# Shaping a minibinder against ribosome-binding factor A

The target is ribosome-binding factor A from Myxococcaceae.

Target sequence: MSSSRHRRPRASSRRSGSSLFHSEAPSARHLRVQSTLSEELSLLFRGELSDPRLEGVALTSFELSPEGRIASIGYTLPHDADPADVKEGLSRAEGYLRSQLAQHLNLKRTPHLRFVLVGTAPRTEPEDAEGGDA

Starting minibinder: GLLERYRLPEVRDLGPNPDLARAFGGPNRFIQVLISEPLTERELRRLAREIARRARRRYGLPPSEIVFVQVFRDNRFIATYRIQ

Every structure and binding effect here is computed, and would need experiments to confirm it.

## The aromatic residues of the binder's strands

The first round changes the binder's Phe30 to Leu, on its second strand, where the ring rests against the target's Val118. Would this variant be expected to outcompete the starting design, our reference? No, it is predicted to lose by a wide margin.

With Leu30, the binder can no longer be placed reliably on the target. The smaller side chain may fail to cover Val118, or to support the binder's own fold. Phe30 stays.

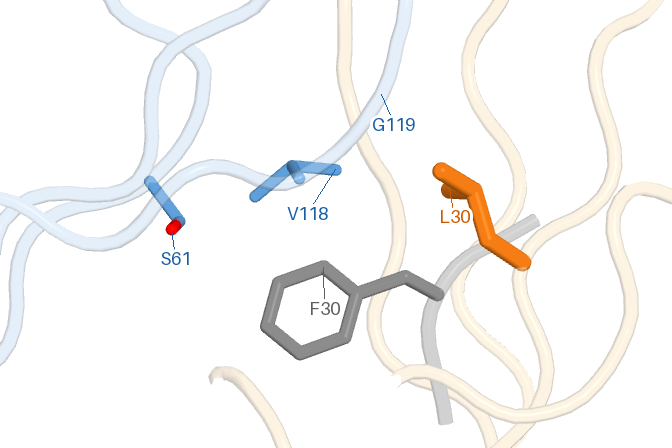
Phe30 to Leu, with the old side chain in gray, the new one in orange, and the target's Ser61, Val118 and Gly119 in blue. In every panel, a dashed line is a polar contact in that particular model; the text counts only contacts that most of the models share.

On the binder's fourth strand, Phe77 lies against the target's Ala58 and Thr60. Does Phe77 to Tyr make the modelled association less stable? No, predicted stability is about the same, and the reference stands.

Tyrosine keeps both contacts, although the binder's Ala23 slips off the target's Val116. The ring probably does the work, with the added hydroxyl simply tolerated.

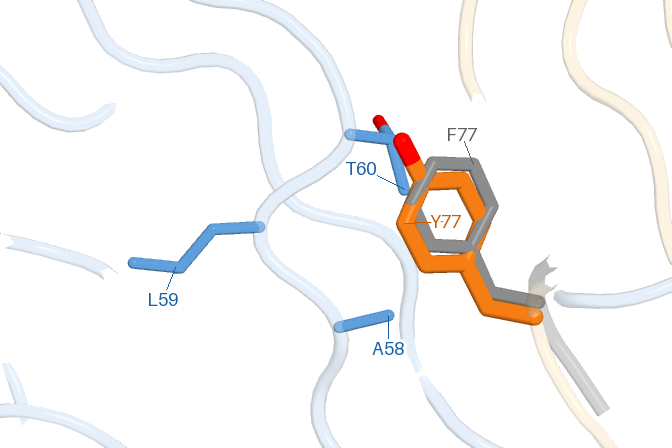
Phe77 to Tyr beside the target's Ala58, Leu59 and Thr60.

## The first helix and the rim of the interface

Leu20, in the binder's first helix, nestles against the target's Val116 and Val118. Could Leu20 to Ile give a tighter predicted hold? No, the computed hold stays similar, so leucine remains.

Isoleucine reaches only Val116. The binder also loses Ala23's contact with that valine and a hydrogen bond from Asn75 to the target's Thr124, which suggests that these contacts are dispensable.

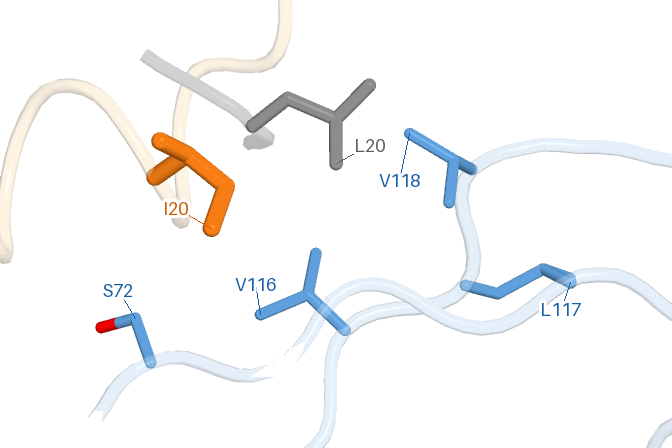
Leu20 to Ile with the target's Ser72, Val116, Leu117 and Val118.

The binder's Ile66 sits in a loop and just grazes the target's Glu63. Should we expect Ile66 to Met to boost binding? No, expect essentially no change.

Methionine finds no lasting partner on the target, and a flexible hydrophobic chain presumably has little to offer a glutamate. The substitution is left behind.

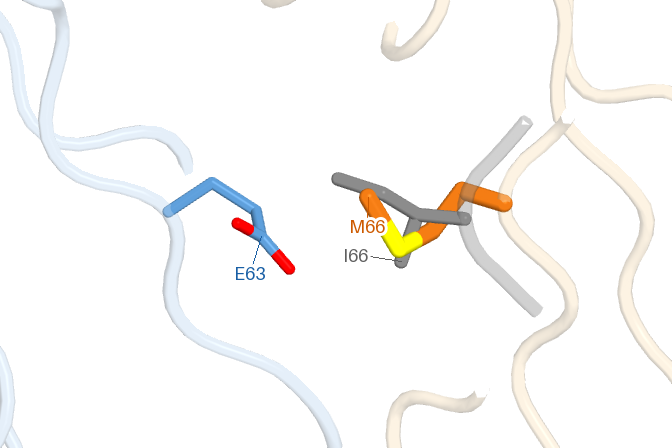
Ile66 to Met near the target's Glu63.

Back in the helix, Leu20 to Val shortens the binder side chain that meets the target's Val116 and Val118. Is it fair to say this variant is predicted to outperform the reference? No, its modelled performance is on par, and leucine stays.

Valine only brushes Val116. The position seems able to give up some hydrophobic contact at little cost.

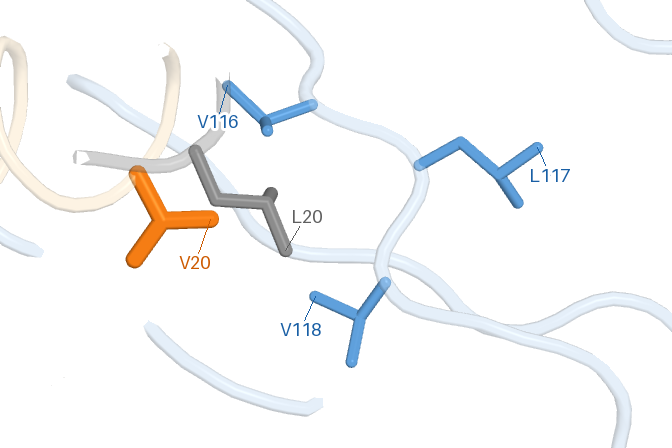
Leu20 to Val alongside the target's Val116, Leu117 and Val118.

Leu34, on the binder's second strand, skims the target's Arg123 and Thr124. Does Leu34 to Ala make for a weaker predicted binder? No, computed binding is about unchanged, and the reference stands.

Alanine makes a glancing contact with the target's Pro122. The leucine probably buries too little of this target loop to be missed.

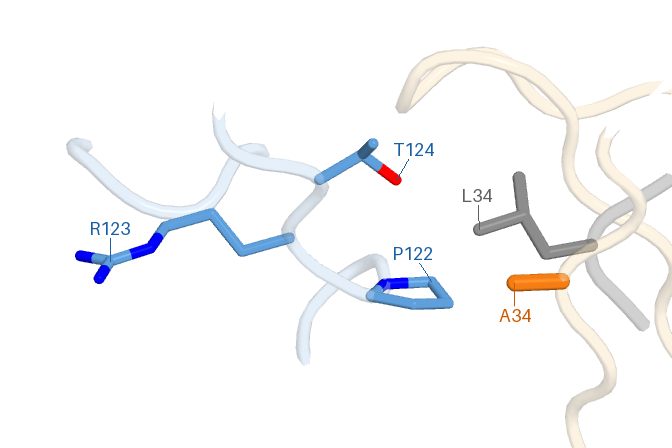
Leu34 to Ala with the target's Pro122, Arg123 and Thr124.

Gln84 ends the binder chain and has no persistent contact with the target. Would a Gln84 to Ile variant be expected to outcompete the reference? Plausibly not; the two are predicted to be evenly matched.

Isoleucine does not engage the target either. The binder's Leu34 settles against the target's Pro122, apparently to little effect, and Gln84 is retained.

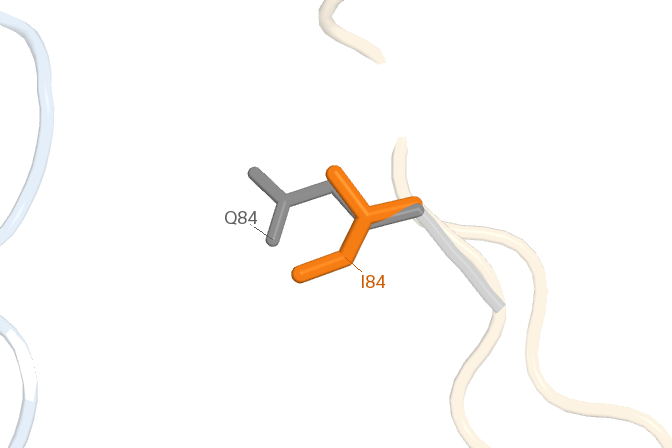
Gln84 to Ile, with the old binder laid onto the new pose and no target residue near enough to draw.

In the first helix, the binder's Ala23 touches the target's Val116 and hydrogen-bonds through its backbone to the target's Ser72. Does Ala23 to Asn destabilize the modelled complex? No, predicted stability is much the same, so alanine stays.

Asparagine lies against Ser72 and hydrogen-bonds to it. Nearby, the binder's Asn17, Asp19 and Leu20 gain contacts with the target's Leu117, Val116 and Ser72 respectively, while its Leu20 and Phe24 let go of the target's Val118 and Ser61. The gains and losses may simply cancel.

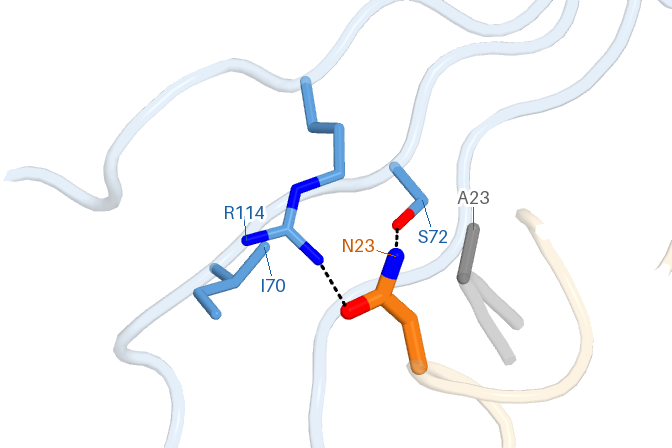
Ala23 to Asn near the target's Ile70, Ser72 and Arg114, with the old binder laid onto the new pose.

Asp19 lies one turn earlier in the same binder helix, without a steady partner on the target. Could Asp19 to Glu tighten the predicted hold? Yes, the computed hold is far tighter, and this variant becomes the reference.

Glu19 forms a salt bridge with the target's Arg114 and leans on its Val116. Glutamate carries the same charge as aspartate on a chain one carbon longer, so reach is the likely explanation. The binder's Asn17 and Gln70 also gain hydrogen bonds, to the target's Leu117 backbone and Thr76 respectively. Meanwhile, Leu20 leaves the target's Val118, and Ala23 leaves its Ser72 and Val116.

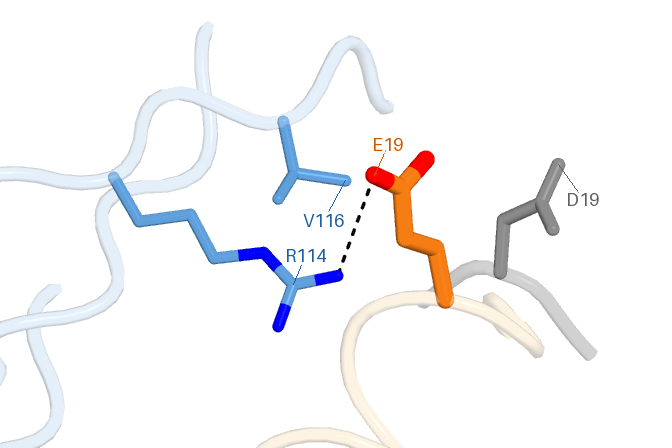
Asp19 to Glu with the target's Arg114 and Val116.

## Across the binder's sheet, helix and connecting loop

Glu10, on the binder's first strand, makes no sustained contact with the target. Should we expect a boost in binding from reversing its charge, Glu10 to Arg? No, the prediction hardly moves, and Glu10 stays.

Arginine only flicks against the target's Glu125 and Asp128. The charges are complementary, but such a loose encounter probably gains little in competition with water.

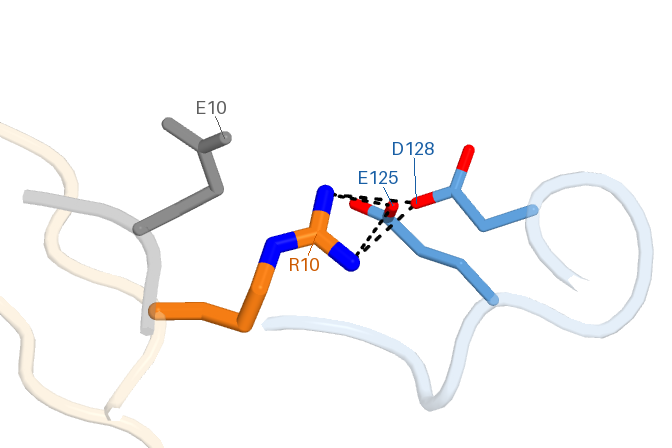
Glu10 to Arg near the target's Glu125 and Asp128.

Gln70, on the binder's third strand, presses against the target's Thr60 and hydrogen-bonds to both it and Thr76. Can we say that Gln70 to Leu outperforms the reference in predicted binding? No, it is computed to underperform badly, and is dropped.

Leucine still touches Thr60, but its side chain cannot hydrogen-bond, which likely leaves polar target groups covered and without a partner. The binder's Asn17 also loses its bond to the target's Leu117. Leu20 and Ala23 recover their starting contacts, evidently without making up the difference.

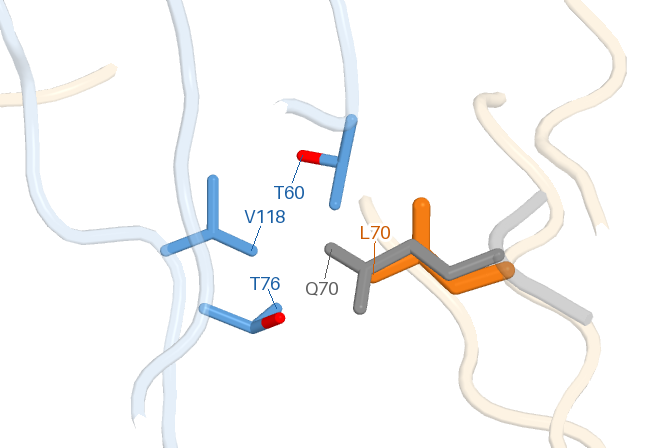
Gln70 to Leu among the target's Thr60, Thr76 and Val118.

In the current reference, the binder's Leu20 rests on the target's Val116 alone. Does Leu20 to Ala weaken modelled binding? Yes, it is predicted to be weaker, so leucine is kept.

Alanine scarcely reaches Val116 or Val118. The binder's Phe24 picks up the target's Gly74, but Phe68 comes off the target's Ser61 and Glu63, and Gln70 no longer sits snugly on Thr60. Isoleucine and valine were tolerated here, albeit before Glu19 arrived, so the position seems to need a minimum of hydrophobic bulk.

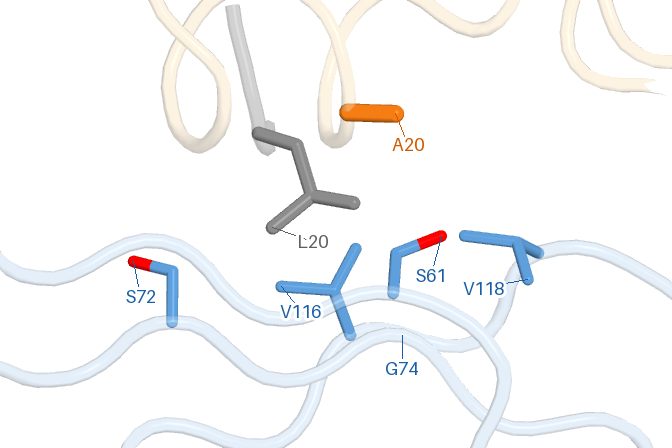
Leu20 to Ala with the target's Ser61, Ser72, Gly74, Val116 and Val118.

Thr80, on the binder's fourth strand, sits against the target's Thr60 and hydrogen-bonds to its backbone. Would a Thr80 to Val variant be expected to outcompete the reference? Probably not; they look level in the prediction, and threonine stays.

The similarly shaped valine preserves the packing while giving up the hydrogen bond. Shape appears to matter more here than the hydroxyl.

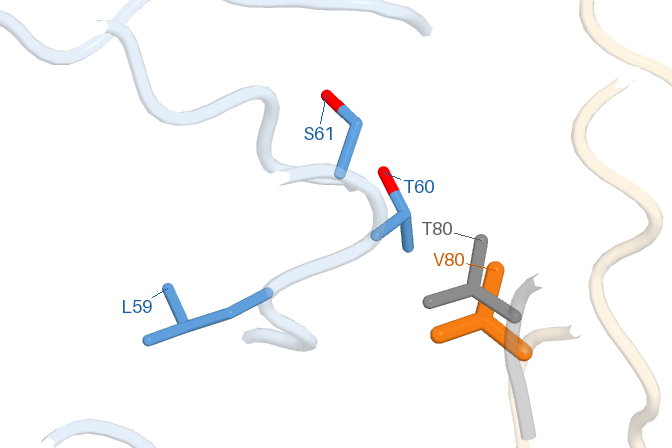
Thr80 to Val beside the target's Leu59, Thr60 and Ser61.

The binder's Asn17, in the loop leading into the first helix, hydrogen-bonds to the backbone of the target's Leu117. Does Asn17 to Trp make the modelled association less stable? Yes, it is predicted to be far less stable, and Asn17 remains.

No dependable bound arrangement emerges, so there are no new contacts to interpret. The bulky indole may crowd the interface, or the loop may need asparagine to hold its shape.

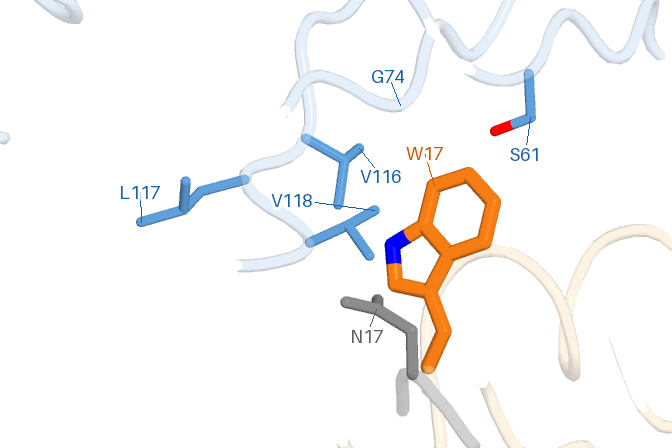
Asn17 to Trp with the target's Ser61, Gly74, Val116, Leu117 and Val118.

Phe68, on the binder's third strand, lies across the target's Ser61 and Glu63. Could Phe68 to Trp give a tighter predicted hold? Yes, the computed hold is tighter, and Trp68 joins Glu19 in the reference.

Tryptophan covers the target's Ser61 and Phe62, and its broader ring plausibly fits this strand better. The binder's Leu20, Ala23 and Phe24 also gain contacts with the target's Val118, Ser72 and Ser61 respectively. The improvement comes despite lost hydrogen bonds from Asn17 to the target's Leu117 and from Gln70 to its Thr76.

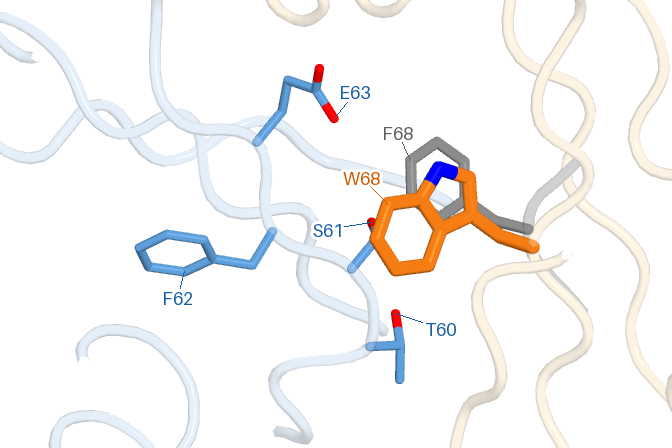
Phe68 to Trp with the target's Thr60, Ser61, Phe62 and Glu63.

Ile31, on the binder's second strand, has no regular contact with the target. Should we expect Ile31 to Val to boost binding? No, expect a decline, which leaves isoleucine in place.

Valine also stays clear of the target. The binder's Gln70 trades its hydrogen bond to the target's Thr60 backbone for one to Thr76, and Asn75 gains one to the target's Thr124. Direct contacts do not explain the result, though looser packing within the binder might shift its sheet.

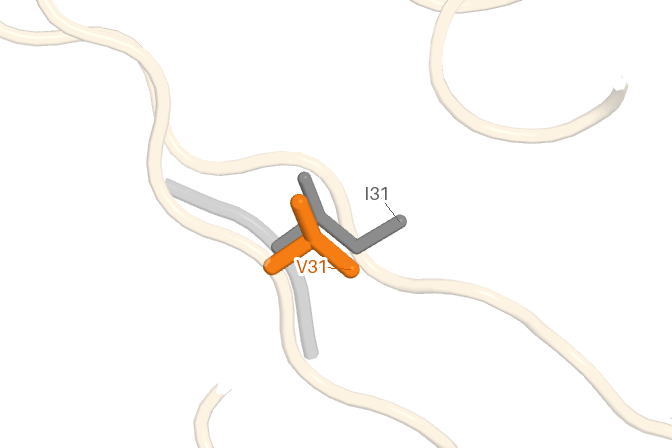
Ile31 to Val, with no target residue close enough to draw.

## The interface as a whole

The best design overall carries Asp19 to Glu and Phe68 to Trp. It is predicted to bind far better than the starting design, through a confidently modelled interface.

Final minibinder: GLLERYRLPEVRDLGPNPELARAFGGPNRFIQVLISEPLTERELRRLAREIARRARRRYGLPPSEIVWVQVFRDNRFIATYRIQ

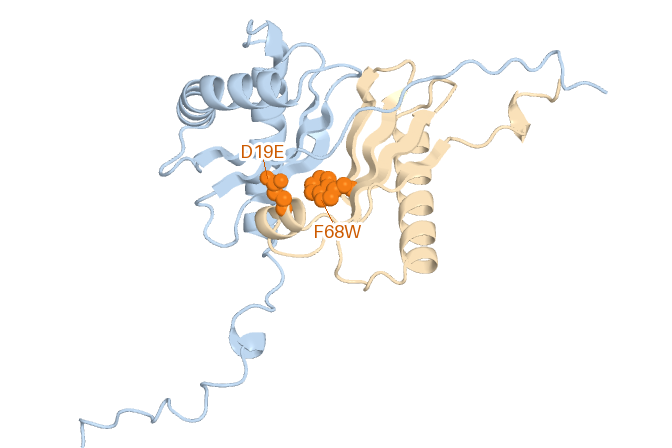
The whole final complex, with the target in pale blue, the binder in pale orange, and the substituted Glu19 and Trp68 side chains as orange spheres.

Around the target's Val116 and Val118, the predictions favor hydrophobic cover: phenylalanine at binder position 30, and a side chain at least as large as valine at 20. Beside them, position 19 favors glutamate over aspartate. Its contact with Val116 persists in the final complex, but its salt bridge to the target's Arg114 is not seen there, so charge pairing may be only part of the benefit.

Along the target strand from Thr60 to Glu63, the predictions favor a mix of broad rings and polar partners. That means tryptophan at binder position 68, a hydrogen-bonding glutamine at 70, phenylalanine or tyrosine at 77, and threonine or valine at 80. The binder's Phe24 and Arg82 also engage this strand, while its Leu14, Gln32, Phe72 and Asn75 meet the target loop from Val118 to Thr124, though no round tests these positions.

The predictions argue against leucine at binder positions 30 and 70, alanine at 20, tryptophan at 17, and trimming Ile31, even though it makes no steady target contact. The substitutions tried at the rim, at positions 10, 34, 66 and 84, make little predicted difference.